# Side-chain requirements of a minibinder against cytochrome B562

The starting design was a 70-residue helical minibinder that lay across the helices of cytochrome B562 from Chromobacterium. All structures and effects on binding described here were computed, and none has been tested by experiment.

Target sequence: MIAPIFCFVLLHAPSARAGELKSVMKDMKAAMSGAMGSATLPEFTKQLERLRQDAQIASRLSYSGDAATYRQGMQDLQRNLEAAEREAKAGDLTAAKSALQLASRTKRRYHDLLN

Starting binder sequence: EFFFEILLNSKDPDFRELRRLFRRYLRSDDPKAAAREMHDFAKRSGNEDVYAMFLFLMFMEDADFDDLDD

Modelled complex:
């Protein structure tokens, strides 16, 4: 979406920032699915690294409105990925997957608040 | 969590409309159509922050992004 200089270097057209973000979010979804579906720690770790790289790209895309809150949201996401990585390094695939399921808890919370 | 706080707390009319459309999505019998309505609004608004929020919401809902390419 929001492409000052960084997105101009990667994408030339103004609407290309939104396309880059969409592409990154599609890859994040695939990486999340791959991580949650993995049967081994090496598989999980590979998909987690893919997801972390995608999150870094998403975090660099500018957010012209409330940039501070957006950056904090991206930092919170990256902290959750770091927690999953720590559990995977500890050899605990189940706990690593649980760390990635933060979205389920947040999803239930906002469903309750909005309904 | 912070992305959801942006959606809930923003006074920006575009974010308030996205929130309204998202509530309708959550209650909809046809979530693909409701998601397309959200997508069309987010693009029409010209507000890249709203579009980014829309994409994040669809990621959280595990929606099929290919259904939203129009």

Helix 4 of the binder set L55, F56 and F59 against a hydrophobic stretch of the target comprising L21, M25 and M28. Helices 1 and 2 reached target Y110 and L114, while the acidic tail paired with target K22, K26 and K29. Each variant was made from the best design at that point, termed the parent, and all replacements were in the binder.

## Helix 4 and its flanking loops

The predicted affinity conferred by N to H at position 47 and F to M at position 59 trailed that of the parent. Binder N47 had made no stable contact, whereas F59 had rested on target M25, M28 and K29. Losing the ring was a plausible cause, but the variant could not be placed reliably on the target.

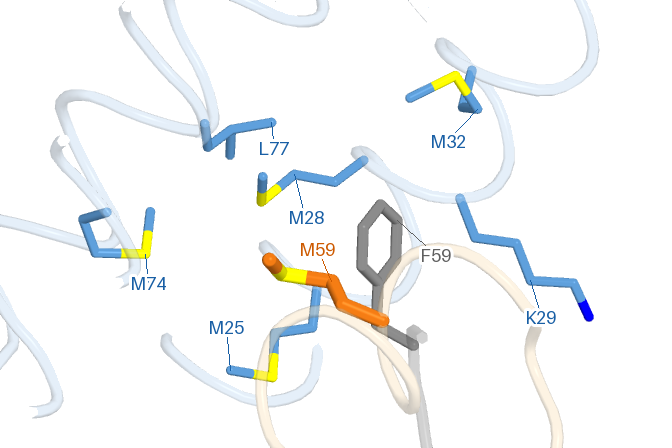
F to M at position 59, with the old side chain gray, the new one orange, and target residues including M25, M28 and K29 blue. Here and below, any dashes link polar atoms that lie close in one sampled model; only those that persist from model to model count as bonds in the text.

With E to L at position 61 and F to Y at position 65, the complex was predicted to hold about as before, and the parent was kept. L61 lay against target T106 and K107, giving up a salt bridge to K107 and hydrogen bonds to Y110 and H111. Y65 lost hold of target M25 and K26. New packing elsewhere may have compensated.

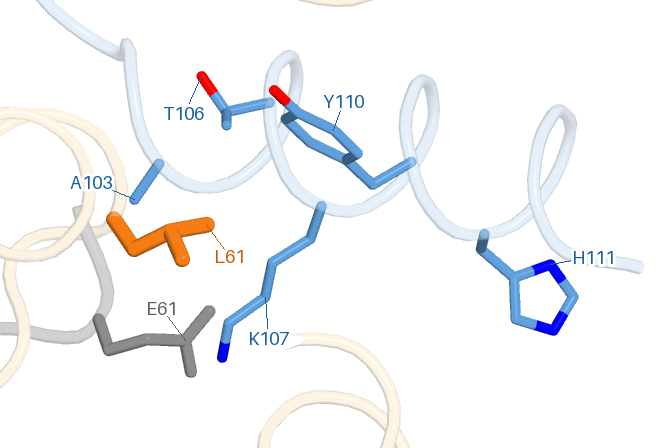
E to L at position 61, beside target T106, K107, Y110 and H111.

For Y to I at position 51 and D to S at position 66, the computed binding verdict was unfavorable. The replacements removed a ring that had touched target A18 and a charge that had paired with target K26. Either loss could have mattered, and the modelled complex was too uncertain to distinguish them.

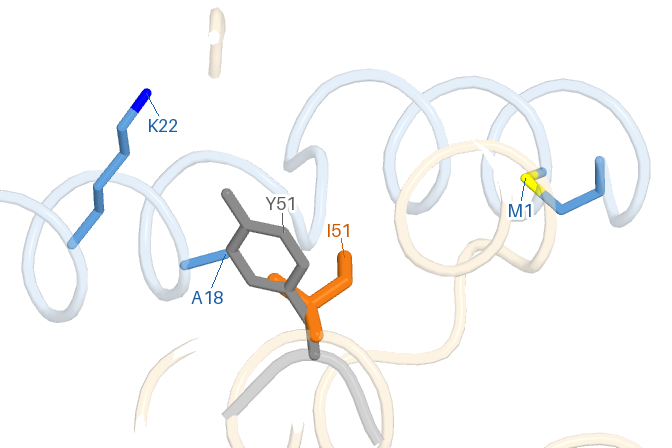
Y to I at position 51, near target A18 and K22.

## Contacts with the target's C-terminal helix and lysines

Against the target, the variant with F to V at position 4 and D to G at position 62 was predicted to perform better than the parent, and it became the new parent. V4 kept contact with target Y110 and added R109, while binder F3 shifted onto target T106 and Y110. G62 retained a backbone hydrogen bond to target K29 without the salt bridge, suggesting that this charge pair was dispensable.

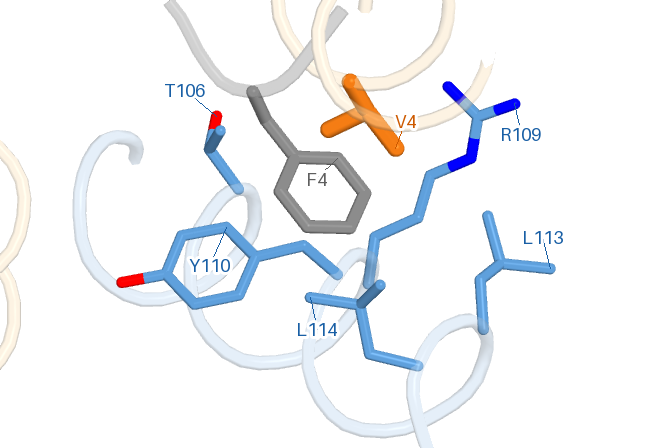
F to V at position 4, beside target T106, R109 and Y110.

The form carrying V to D at position 4 and A to D at position 63 performed far worse than the parent in the predictions. D4 left target R109 and Y110 for L113, and D63 lost the backbone hydrogen bond to target K29. A carboxylate is costly to strip of water, which may have made it a poor match for the nonpolar surface around position 4.

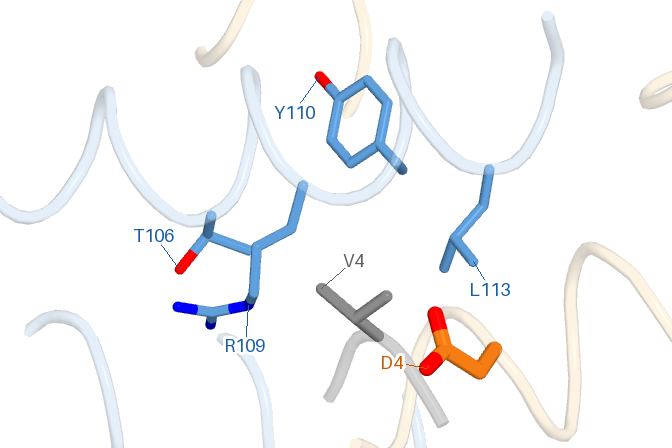
V to D at position 4, near target R109, Y110 and L113.

One would expect the variant with L to W at position 26 and F to W at position 65 to bind far more weakly than the parent. W26 kept target H111 but exchanged L114 for K107, and W65 kept target M25 and K26 but lost K29. Binder E61 also lost its hydrogen bond to target H111. One or both indoles may have been too bulky.

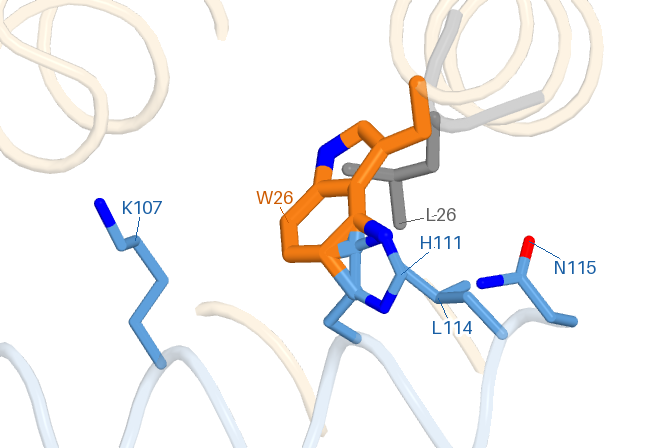
L to W at position 26, beside target K107, H111 and L114.

The predicted affinity conferred by L to F at position 8 and E to D at position 61 roughly equalled that of the parent, which was retained. F8 covered target L113 and L114 as leucine had. D61 traded hydrogen bonds to target Y110 and H111 for a salt bridge to K107, perhaps an even exchange.

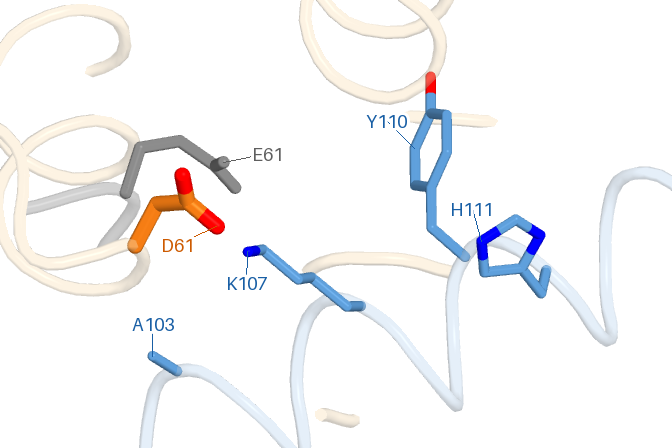
E to D at position 61, near target K107, Y110 and H111.

## The face formed by helices 4 and 1

Owing to E to F at position 48 and F to Y at position 59, the modelled complex weakened. F48 moved from target Y63 to R17, A18, L21 and S62. Y59 kept target M28 and K29 but lost M25, M32 and L77. Its hydroxyl probably suited this methionine-rich pocket poorly, a reading consistent with the earlier loss when F59 was replaced, although neither variant changed that position alone.

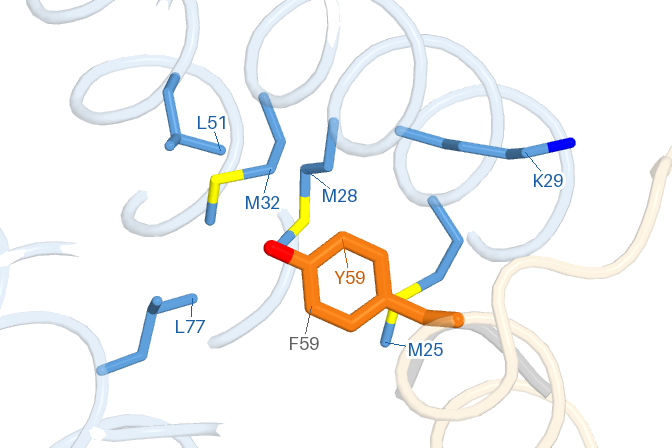
F to Y at position 59, among target M25, M28, K29, M32 and L77.

For L to Y at position 8 and M to T at position 53, the predicted binding verdict was strongly favorable, and both were carried forward. Y8 touched target L113 but no longer L114. Where M53 had leaned on target T69 and Y70, T53 hydrogen-bonded to the Y70 backbone, and binder D49 gained a bond to the backbone of target A68. The shorter, polar side chain may have let helix 4 settle more closely.

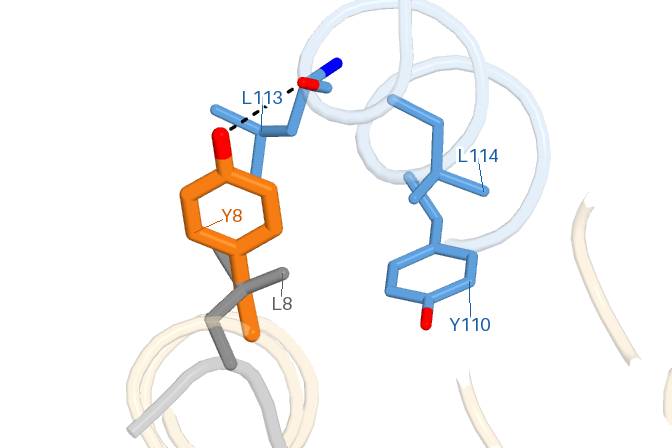
L to Y at position 8, beside target Y110, L113 and L114.

Against the target, the variant with L to S at position 7 and L to I at position 55 was predicted to perform far worse than the parent. S7 made a backbone hydrogen bond to target T69 in place of leucine's packing against T69 and Y110. I55 kept target L21 and K22 and added M25. The binder's N-terminus lost its backbone bonds to target D76, and binder D12 approached the like-charged target D66, suggesting that helix 1 had shifted unfavorably.

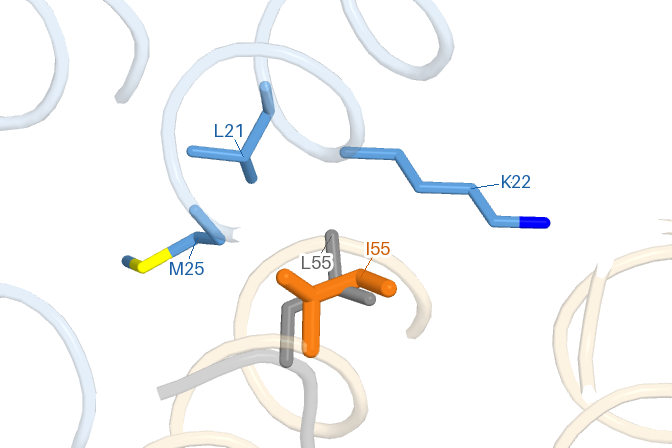
L to I at position 55, beside target L21, K22 and M25.

## The N-terminus and the edges of the interface

The form carrying F to S at position 2 and V to W at position 4 outperformed the parent in the predictions and succeeded it. S2 only grazed target Q72 and D76, both of which F2 had engaged. W4 lay across target T106, K107 and Y110, whereas valine had met T106, R109 and Y110. The broad indole plausibly covered this surface more fully, though its effect was not isolated.

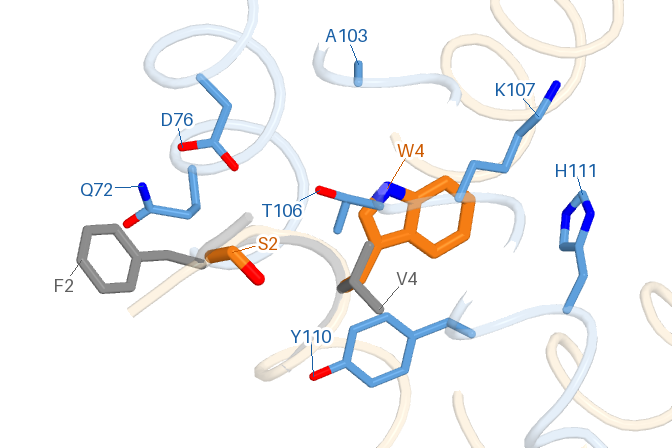
V to W at position 4 and F to S at position 2, with target Q72, D76, T106, K107 and Y110.

One would expect the variant with L to F at position 7 and E to P at position 48 to bind about as tightly as the parent, which stayed in place. F7, like leucine, only brushed target T69. P48 gave up marginal contacts with target R17, Y63 and S64, so there was apparently little to lose.

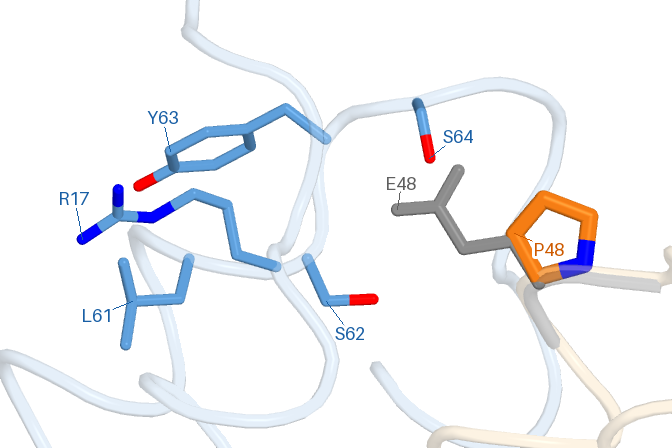
E to P at position 48, near target R17, Y63 and S64.

The computed affinity conferred by E to D at position 5 and F to L at position 65 about matched that of the parent, and neither was adopted. D5 no longer reached target Y110. L65 kept target M25 and K26 and exchanged K29 for K22, while binder G62 and A63 lost their backbone bonds to target K29. The tail seemed to tolerate more than one arrangement.

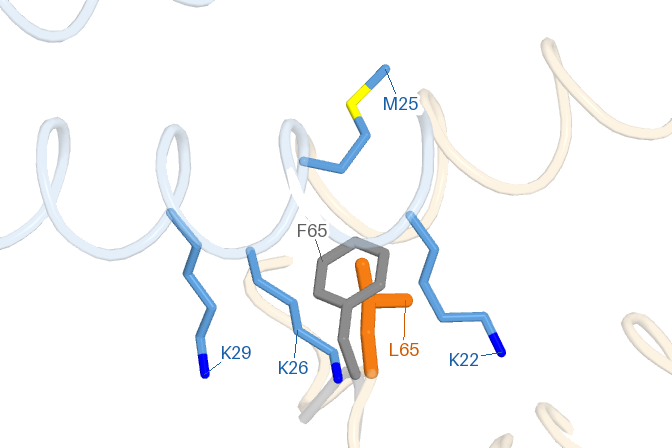
F to L at position 65, beside target K22, M25, K26 and K29.

With E to M at position 1 and F to I at position 15, the complex was predicted to remain about as stable, leaving the parent unchanged. Position 1 bonded to target Q72 through its backbone, which methionine could do equally well, and I15 preserved the ring's contact with target T69.

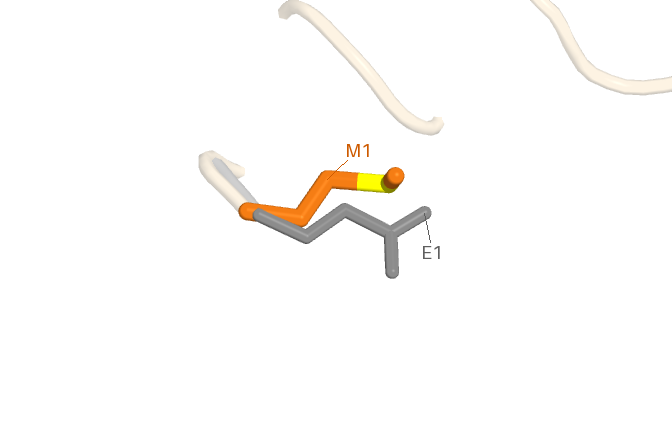
E to M at position 1, with no target residue near enough to be drawn.

For W to F at position 4 and Y to L at position 8, the predicted binding verdict was neutral, so the parent stood. F4 covered target T106, K107 and Y110 as tryptophan had, and L8 kept target Y110 and L114 while adding L113. Because leucine returned without evident cost, the earlier large gain probably owed more to T53 than to Y8.

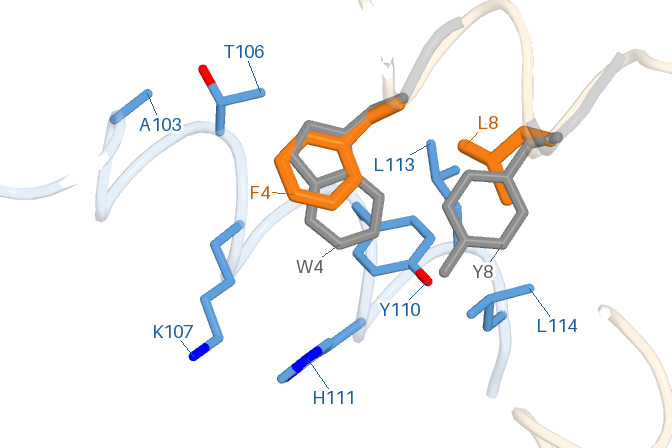
W to F at position 4 and Y to L at position 8, with target T106, K107, Y110, L113 and L114.

Against the target, the variant with L to K at position 7 and D to N at position 66 was predicted to perform far worse than the parent. K7 pressed against target T69 and formed a salt bridge with target D66, but the binder's N-terminus lost backbone bonds to target Q72 and D76. In the tail, N66 offered target K26 a hydrogen bond instead of a salt bridge. Either loss may have outweighed the new charge pair.

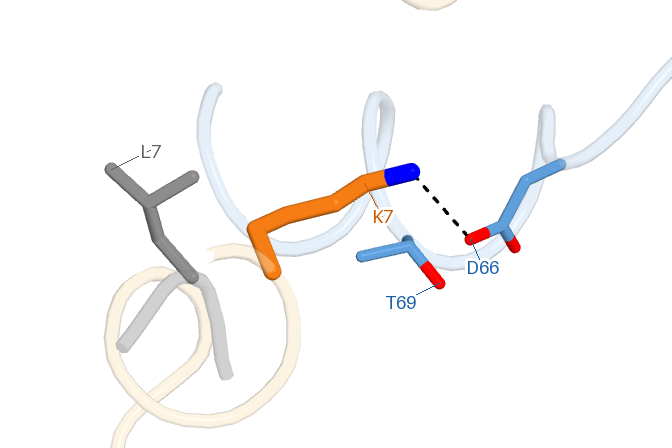
L to K at position 7, beside target D66 and T69.

The form carrying L to I at position 68 and D to K at position 69 performed on a par with the parent in the predictions and was not taken forward. I68 preserved the backbone bond to target K22, while K69 lost the salt bridge to it. This terminal charge pair was perhaps too exposed to water to contribute much.

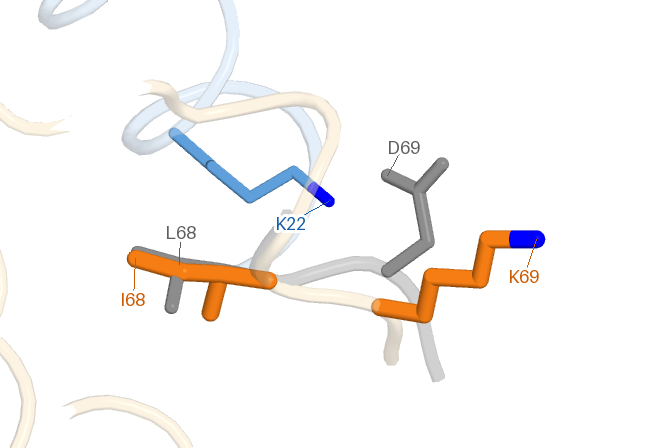
L to I at position 68 and D to K at position 69, near target K22.

One would expect the variant with W to V at position 4 and A to I at position 52 to bind more weakly than the parent. V4 kept target Y110 but left T106 and K107 for R109 and L113. I52 added target L21 and S62 to alanine's contact with Y70, while binder F59 lost target M32 and binder E61 its salt bridge to target K107. Reduced coverage at position 4 or crowding at position 52 could have been responsible.

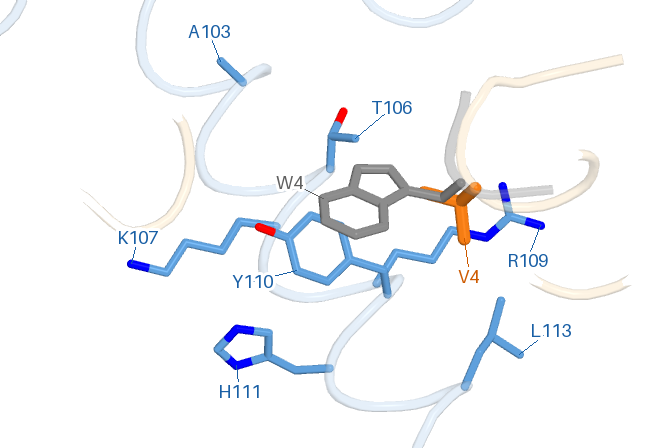
W to V at position 4, beside target T106, K107, R109, Y110 and L113.

## The interface as a whole

The best design carried F to S at position 2, F to W at position 4, L to Y at position 8, M to T at position 53 and D to G at position 62. It was predicted to bind far better than the starting design, with a confidently modelled interface.

Final binder sequence: ESFWEILYNSKDPDFRELRRLFRRYLRSDDPKAAAREMHDFAKRSGNEDVYATFLFLMFMEGADFDDLDD

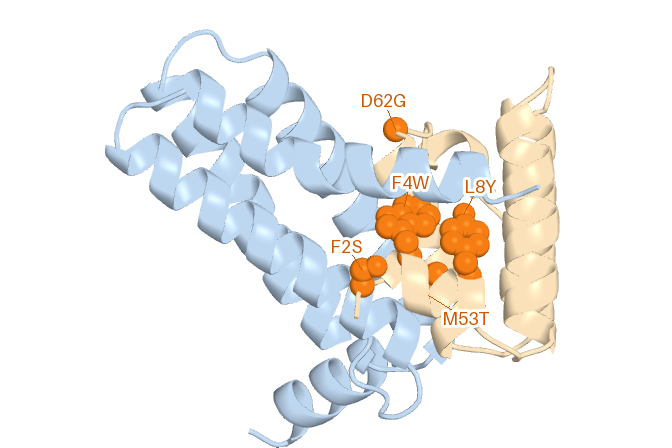
The final complex, with the target pale blue, the binder pale orange, and side chains that differ from the start as orange spheres.

Because replacements came in pairs, preferences at single positions remained inferences. The predictions favored a hydrophobic face on helix 4, with L55 against target L21 and with F56 and F59 among the target's methionines and L77. Beside it they favored short polar side chains, D49 and T53, bonding to the target backbone from A68 to Y70. At position 4, an aromatic ring over target T106, K107 and Y110 suited the later designs, although valine had replaced phenylalanine in an early gain. Binder D66, paired with target K26, appeared worth preserving, whereas positions 1, 5, 8, 15, 61, 68 and 69 accepted the alternatives tried.

The predictions disfavored variants with methionine or tyrosine at position 59, aspartate at 4 and 63, serine or lysine at 7, tryptophan at 26 and 65, isoleucine at 51, 52 or 55, or an uncharged residue at 66. Overall, they favored nonpolar rings on the target's hydrophobic patches and small polar groups against its backbone, without added bulk or charge that displaced neighboring contacts.